Q: What is the target?

A: A bacterial protein of the DUF507 family, possibly just one domain of it. The binder is an antibody Fv.

Q: Here are the starting sequences, numbered sequentially along each chain rather than by an antibody scheme.

Target: MRVPKGWISVLAKEIIKGLCEKKLVDLNKPEEEVVRSTDKLILDELMAEDIINKEVREMLSEYDTQIERGNLDYRRLFELTKRKLVRERDIIL

Starting design: VH: QVQLQQPGTDLVKPGASVKLSCKASGYISADDEMHWVKQRPGQGLEWIGNINPYNGNINQNEKFKNKATLTVDKSSSTAYMHLSSLTSEDSAVYYCAIYDGDDDYWGQGTTLTVSS VL: DIVMTQSQKFMSTSVGDRVSVTCKASQNIMGFIAWYQQKPGQSPKALIYSSNTRTSGVPDRFTGSGSGTDFTLTISDVQSEDLTEYFCEQQLMTPYTFGGGTKLEIK

Co-folded model of the target and the binder:
Amino acid sequence: MRVPKGWISVLAKEIIKGLCEKKLVDLNKPEEEVVRSTDKLILDELMAEDIINKEVREMLSEYDTQIERGNLDYRRLFELTKRKLVRERDIIL
Amino acid sequence: QVQLQQPGTDLVKPGASVKLSCKASGYISADDEMHWVKQRPGQGLEWIGNINPYNGNINQNEKFKNKATLTVDKSSSTAYMHLSSLTSEDSAVYYCAIYDGDDDYWGQGTTLTVSS
Amino acid sequence: DIVMTQSQKFMSTSVGDRVSVTCKASQNIMGFIAWYQQKPGQSPKALIYSSNTRTSGVPDRFTGSGSGTDFTLTISDVQSEDLTEYFCEQQLMTPYTFGGGTKLEIK
Repeated sequence: MRVPKGWISVLAKEIIKGLCEKKLVDLNKPEEEVVRSTDKLILDELMAEDIINKEVREMLSEYDTQIERGNLDYRRLFELTKRKLVRERDIIL
Repeated sequence: QVQLQQPGTDLVKPGASVKLSCKASGYISADDEMHWVKQRPGQGLEWIGNINPYNGNINQNEKFKNKATLTVDKSSSTAYMHLSSLTSEDSAVYYCAIYDGDDDYWGQGTTLTVSS
Repeated sequence: DIVMTQSQKFMSTSVGDRVSVTCKASQNIMGFIAWYQQKPGQSPKALIYSSNTRTSGVPDRFTGSGSGTDFTLTISDVQSEDLTEYFCEQQLMTPYTFGGGTKLEIK
């Protein structure tokens, strides 16, 4: 299940606010800037799988006819292709 | 782990039909298919088709459309291939197999001899 | 149907050698190829899937390589038990198809 992008911004704010309130960090930049950086970092990690999934779909898209005829096992090919890309790019999912 | 058990031999007359069996032991995932492969003496391997034992979905090589019929009996964990109108060209070893990502499981094969 | 061609039916080698078995597909199969070993009187045994991934329990001396239409199974440090027959199979789309086989023999 994908996390809505608007929730990432809320999560980033709560994380930074909590760390500051508990005196676990001391910000040397404006809080708003740190929250934006945190938001981007969380989003990039969550979007890594979506990016890989999109690339795998594009690589297999030329086989739409064979998928419709049932002579190509799309689920199996998708899983194998995704596993290979994840390994080659050192992505952690 | 899965083990696939097939009878070793079967001798039949031309024009007859035969039903080859493949009994599975162990766990079979709903995503697994039972494949059937033909190997004639001194020749390579020929994919006949597969069947999903949970939903009955079949993919079959068109070459075998009027020769082979794939079924399963889930209660006995046994897959079947019915071969009809047998000729000498049907004399072969027939394997059942399950592909499972990192592993594969093959029966030992049934040697079918069609002789008058 | 996708045709898989193993151009050499027989190859001679010696224990300890490095040998390469080739397989050519009639069209791009995107690396969806498997390699099987078959000893006389036995069922096939998978060695490699997805062009270069060893099946569990397969010794490191077996490696797969290639892309597009040209694929290779390489056996380094050949052992006496490796002197048997090898098949490639494309697993991109049905009907799945096998190469004609390559038998490794003692030189």

Where is the site?

A: It covers a helical patch around the target's Met59 and Leu60, loop residues including Tyr63 and Gly70 to Asp73, and a helical stretch from Arg75 to Arg87 that mixes leucines with positive charges. The structures are modelled, so every effect on binding is a prediction, not a measurement.

Q: With the starting design as the reference, what does VL L92V in CDR-L3 do?

A: It is expected to hurt. VL Leu92 rests against the target's Tyr63, and with valine the model cannot place the antibody reliably. The shorter, branched side chain may fill that space less well.

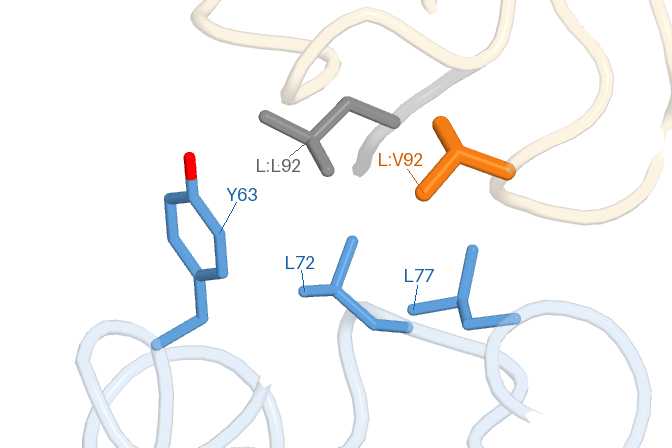
VL L92V near the target's Tyr63, Leu72 and Leu77, with the old side chain gray, the new one orange and target residues blue, as in all close-ups. In every panel, a dashed line is a polar contact in that particular model; the description keeps to bonds found in a majority of the models.

Q: And VL Y49S, in the framework?

A: The predicted effect is neutral. Tyrosine lies against the target's Leu80, while serine makes no lasting contact. VL Ser51 also loses its hydrogen bond to Lys84, but VH Asp102 gains salt bridges to Arg83 and Arg87, which may compensate. The reference stays.

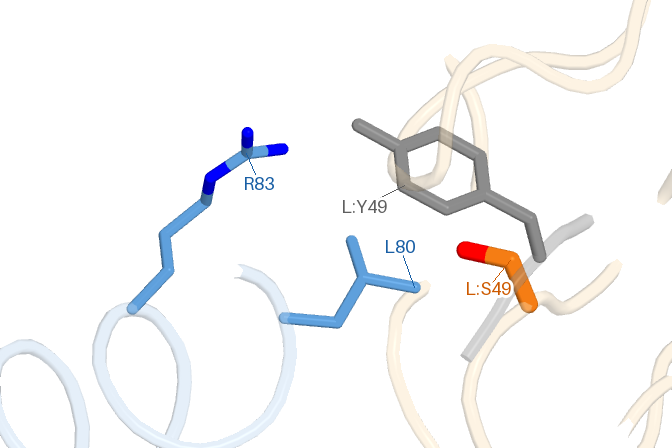
VL Y49S with the target's Leu80 and Arg83.

Q: What about VH E33D + VL L92N + VL Y96T?

A: This candidate is less likely to bind, by the model, and its placement is uncertain. In the reference, VH Glu33 sits near the target's like-charged Asp73, VL Leu92 meets Tyr63, and VL Tyr96 hydrogen-bonds to Arg76. All the replacements are smaller, and the blame cannot be apportioned.

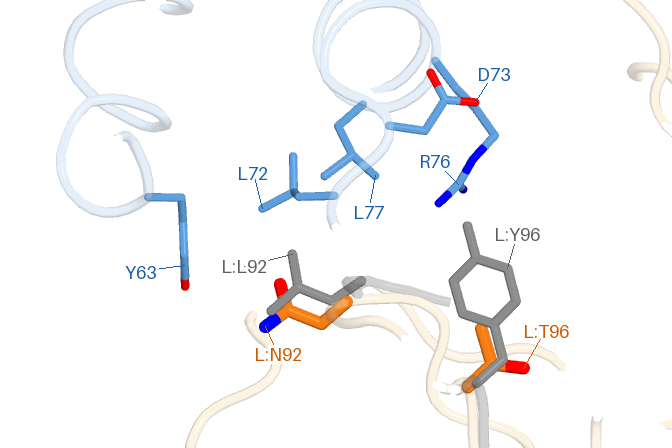
VL L92N + Y96T laid onto the reference pose, near the target's Tyr63, Asp73 and Arg76.

Q: What does VL L92A do alone?

A: The predicted effect is negative, again without a dependable pose. Alanine's methyl group presumably cannot replace leucine's hydrophobic contact with the target's Tyr63.

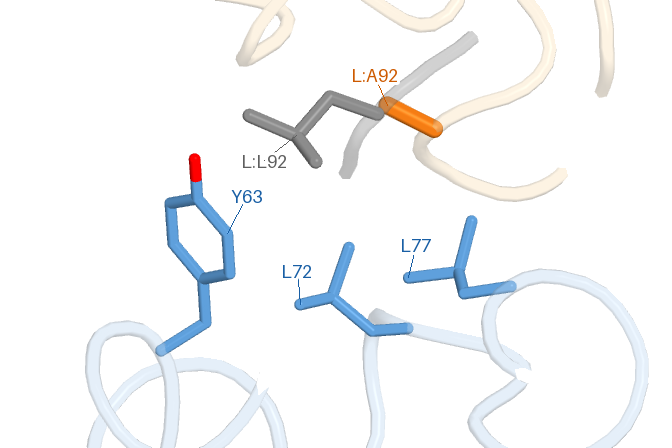
VL L92A with the target's Tyr63, Leu72 and Leu77.

Q: How does VL M30L + S50G fare, in CDR-L1 and CDR-L2?

A: The pair is expected to hurt, and no convincing complex emerges. VL Met30 nestles against the target's Met59, Leu60 and Tyr63, and the backbone of VL Ser50 hydrogen-bonds to Lys84. Branched leucine might fit poorly, or glycine might loosen its loop, but neither edit is isolated.

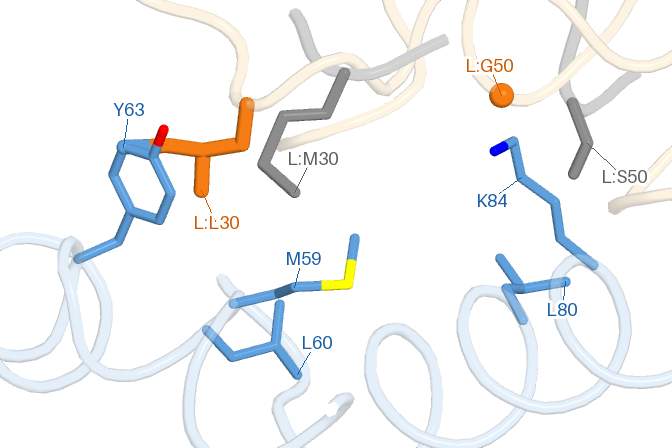
VL M30L + S50G with the target's Met59, Leu60, Tyr63 and Lys84.

Q: And VH E33D by itself, in CDR-H1?

A: It is expected to make little difference and is not kept. Aspartate is shorter but still puts a negative charge near the target's Asp73. This points to the VL edits as the likelier trouble in the earlier combination.

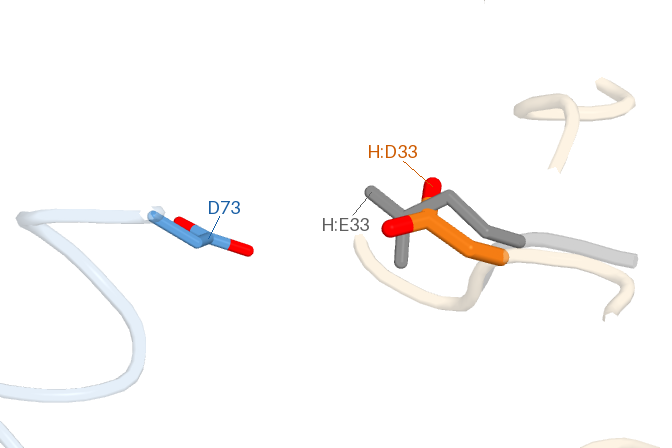
VH E33D with the target's Asp73.

Q: What about VH D31Q, in the same loop?

A: The predicted effect is neutral, so the reference stands. Aspartate forms a salt bridge with the target's Arg75, whereas uncharged glutamine only grazes it. That bridge appears to contribute little.

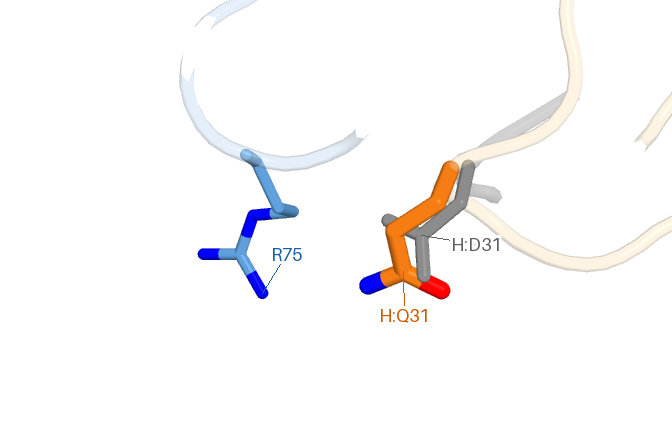
VH D31Q with the target's Arg75.

Q: What happens with VL F32Y + L92P + T94V?

A: This candidate is about as likely to bind, by the model, and is not adopted. The pose shifts. VL Tyr32 keeps phenylalanine's contacts with the target's Leu77 and Leu80 and adds a hydrogen bond to Thr81. VL Pro92 trades Tyr63 for Leu77 and a backbone hydrogen bond with Asp73, while VL Val94 gives up threonine's hydrogen bonds to Asn71.

Elsewhere, VH aspartates gain salt bridges to Arg83 and Arg87, and VL loses contacts with Met59 and Lys84. Gains and losses seem to cancel, so Leu92 is replaceable in this altered arrangement.

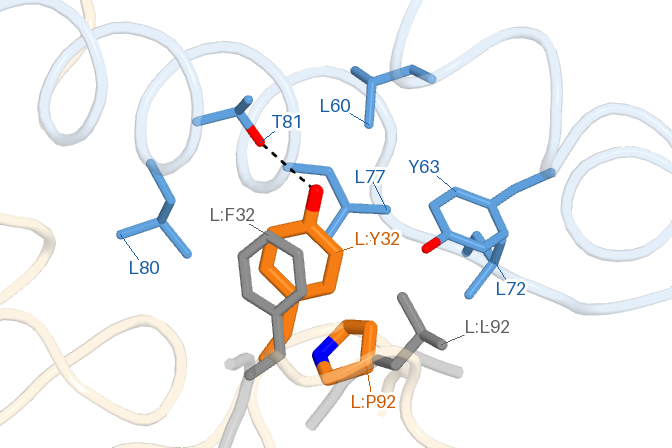
VL F32Y + L92P with the target's Tyr63, Leu77, Leu80 and Thr81.

Q: And VL Y49F + L92V?

A: The predicted effect is negative, with no trustworthy placement. Phenylalanine retains the ring that meets the target's Leu80, but valine shortens the side chain facing Tyr63. L92V alone is already unfavorable, so little can be concluded about Y49F.

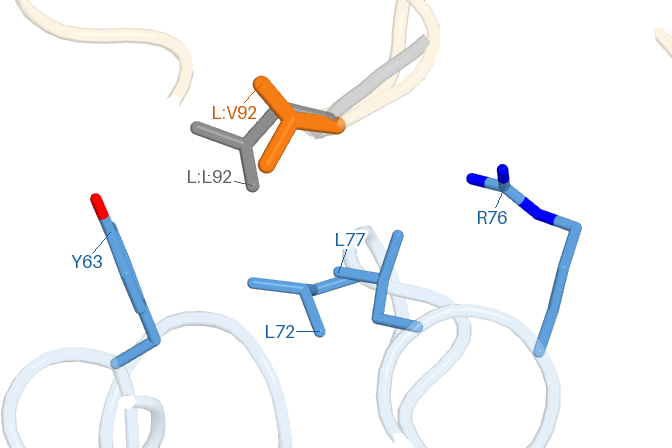
VL L92V laid onto the reference pose, near the target's Tyr63, Leu72 and Leu77.

Q: What about VL N52T + L92D + T94D?

A: These edits are expected to hurt, and the pose is unresolved. In the reference, VL Asn52 only brushes the target's Lys84, VL Leu92 meets Tyr63, and VL Thr94 hydrogen-bonds with Asn71. Acids may be unwelcome beside an aromatic ring and a loop carrying Asp73, though no edit can be singled out.

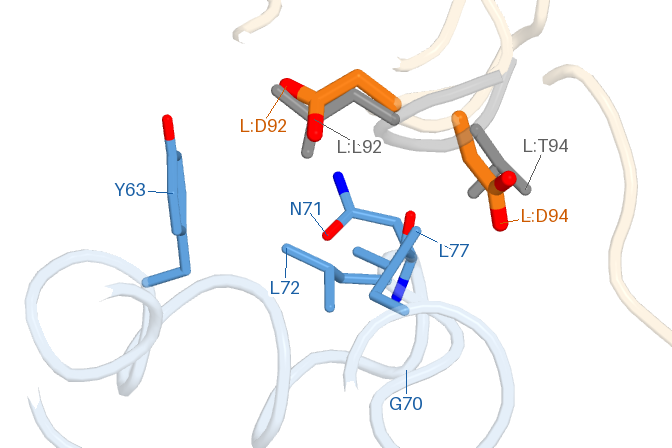
VL L92D + T94D laid onto the reference pose, near the target's Tyr63, Asn71 and Leu72.

Q: What does VL T53D do, in CDR-L2?

A: It is expected to help, and this candidate becomes the reference. Threonine scarcely reaches the target's Arg87, whereas aspartate forms salt bridges with Lys84 and Arg87. Those residues lie about a helical turn apart, so a carboxylate can sit between them, which probably explains the gain. VL Asn52 also takes over from VL Ser51 in hydrogen-bonding to Lys84.

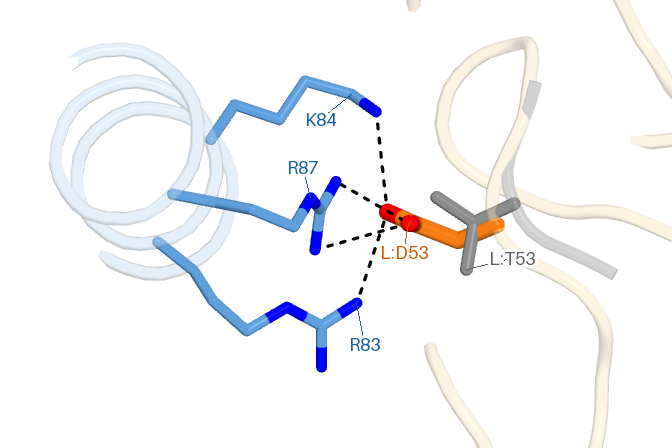
VL T53D with the target's Arg83, Lys84 and Arg87.

Q: How does VH D100E + VL S50G + VL T94V compare with that?

A: It is much less likely to bind, by the model, which finds no reliable pose. In the reference, VH Asp100 in CDR-H3 forms a salt bridge with the target's Arg76, VL Ser50 bonds to Lys84 through its backbone, and VL Thr94 holds Asn71. A longer acid, a more flexible backbone and a missing hydroxyl could each contribute.

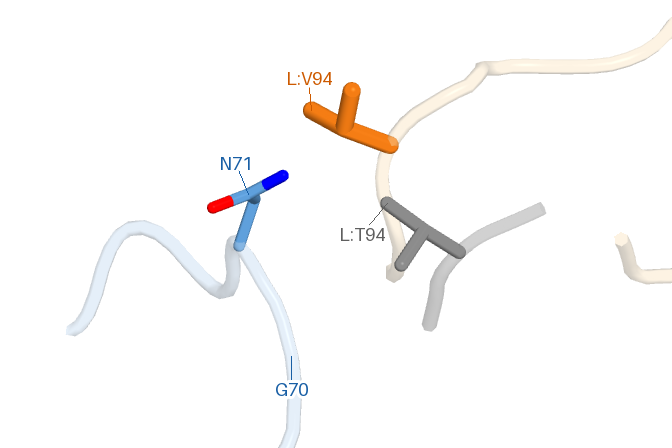
VL T94V with the target's Gly70 and Asn71.

Q: And VH N59A + VL M30Q + VL G31F?

A: The predicted effect is positive, and all these edits enter the reference. VL Gln30 replaces methionine's nonpolar contact with the target's Leu60 with hydrogen bonds to Tyr63 and the Met59 backbone, while still leaning on Tyr63. VL Phe31 covers Thr81 and Lys84, where glycine makes no stable contact. In CDR-H2, VH Ala59 loses only a faint touch on Gly70.

Nearby, VL Phe32 picks up Leu60 and VL Met93 leaves Tyr63. The CDR-L1 changes are a plausible source of the gain, but the credit belongs to the set.

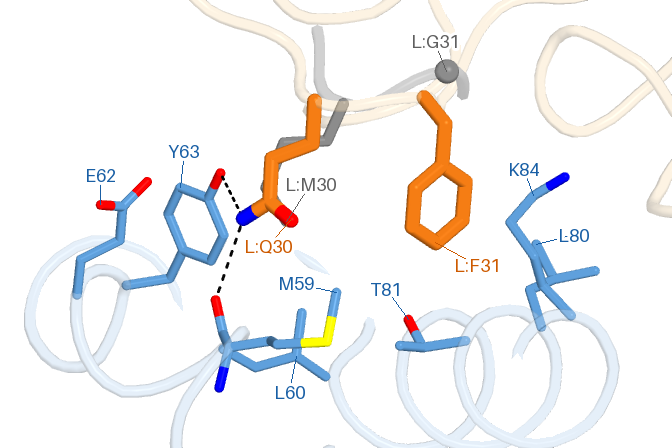
VL M30Q + G31F with the target's Met59, Tyr63, Thr81 and Lys84.

Q: What about VL F31L + Q91N?

A: The pair is expected to hurt. VL Leu31 keeps the target's Lys84 but loses Thr81. The shorter VL Asn91 still touches Arg76 and bonds to it through the backbone, but loses glutamine's side-chain hydrogen bond. VH Asp100 also lets go of Arg76, while VH Asp102 gains Arg83 and VL Gln30 gains Glu62. A poorer hold on Arg76 is one possible cause.

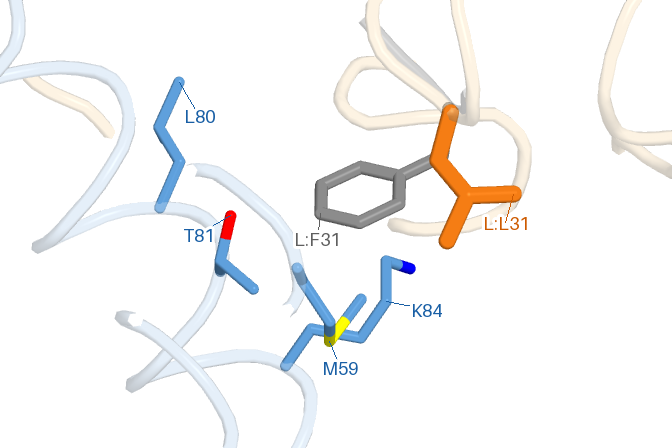
VL F31L with the target's Thr81 and Lys84.

Q: And VL Y49W?

A: This candidate is less likely to bind, by the model. Tyrosine here lightly touches the target's Leu80, Arg83 and Arg87, and tryptophan only skims Arg76. The salt bridges from VH Asp100 to Arg76 and from VL Asp53 to Lys84 disappear. Since the small serine is tolerated in the starting design, the larger ring may be crowding its neighbors.

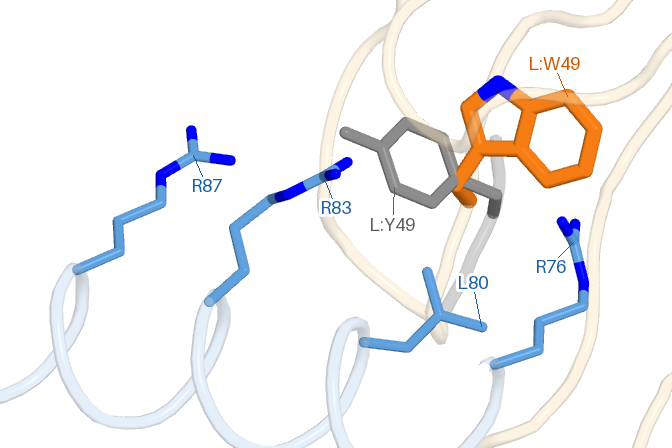
VL Y49W with the target's Arg76, Leu80, Arg83 and Arg87.

Q: What does VH G101L + VL T94Y do, in CDR-H3 and CDR-L3?

A: It is expected to help and becomes the reference. Where glycine hardly meets the target's Leu80, VH Leu101 fits against Glu79, Leu80 and Arg83. VL Tyr94 keeps the backbone pairing with Asn71 and exchanges threonine's side-chain hydrogen bond for close contact with Asn71 and Leu72.

VH Asp100 loses Arg76, and VL Gln30 no longer leans on Tyr63. However, the VH Tyr99 backbone now bonds to Arg76, VH Asp102 pairs with Arg83, and VL Tyr49 hydrogen-bonds to Arg87. Burying more surface plausibly drives the gain, though the edits' shares are unknown.

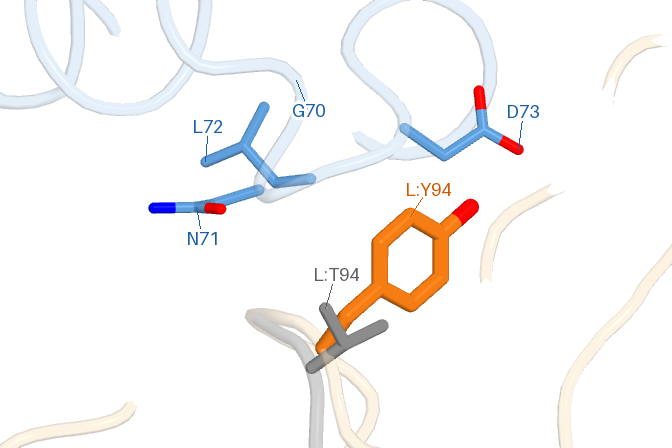
VL T94Y with the target's Gly70, Asn71, Leu72 and Asp73.

Q: What about VL F31S?

A: The predicted effect is neutral, so phenylalanine stays. Serine loses the target's Thr81 but still touches Lys84, and VL Gln30 settles back against Tyr63. The ring looks dispensable here, which hints that Q91N is the costlier half of F31L + Q91N.

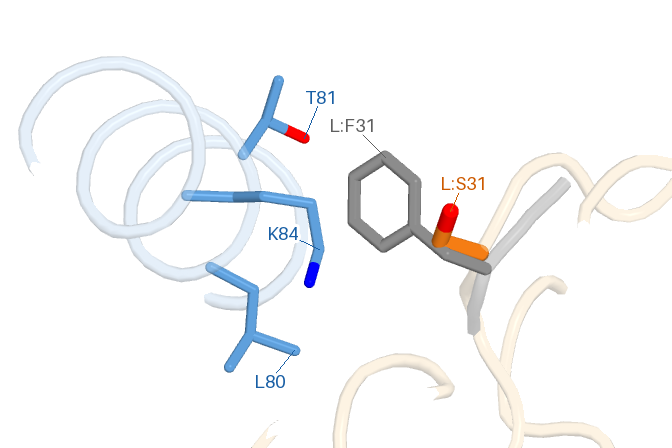
VL F31S with the target's Leu80, Thr81 and Lys84.

Q: Which design comes out best overall?

A: The one carrying VH N59A + G101L and VL M30Q + G31F + T53D + T94Y. It is far more likely to bind than the starting design, by the model, although its predicted interface is only moderately confident.

Final design: VH: QVQLQQPGTDLVKPGASVKLSCKASGYISADDEMHWVKQRPGQGLEWIGNINPYNGNIAQNEKFKNKATLTVDKSSSTAYMHLSSLTSEDSAVYYCAIYDLDDDYWGQGTTLTVSS VL: DIVMTQSQKFMSTSVGDRVSVTCKASQNIQFFIAWYQQKPGQSPKALIYSSNDRTSGVPDRFTGSGSGTDFTLTISDVQSEDLTEYFCEQQLMYPYTFGGGTKLEIK

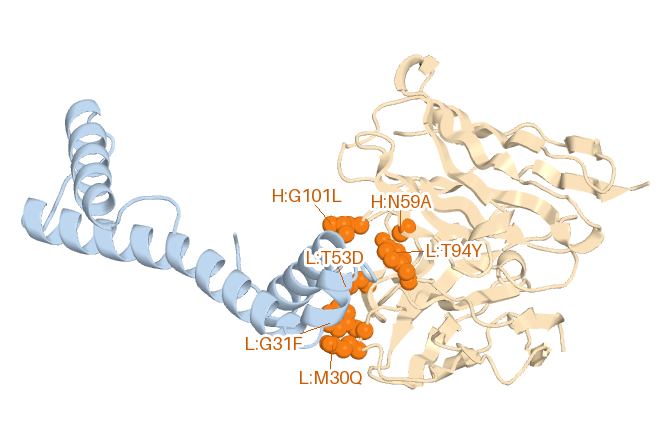
The whole final complex, with the target pale blue, the binder pale orange and side chains that differ from the start as orange spheres.

Q: What does this target want from a binder?

A: The predictions favor acids facing its Arg83, Lys84 and Arg87. VL Asp53 has the clearest support, and VH Asp102 joins it. They also favor nonpolar cover for the target's Leu60, Leu77 and Leu80, supplied by VL Phe32 and VH Leu101, and leucine at VL 92 against Tyr63.

Around these, the favored design offers hydrogen bonds from VL Gln30 to Tyr63 and from VL Gln91 to Arg76. VL Tyr94 pairs its backbone with Asn71 and rests against Leu72. Position 31 is forgiving in both VH and VL.

The predictions discourage valine or alanine at VL 92 and tryptophan at VL 49. Acids at VL 92 and 94, glycine at VL 50 and asparagine at VL 91 are also suspect, though they appear only in combinations.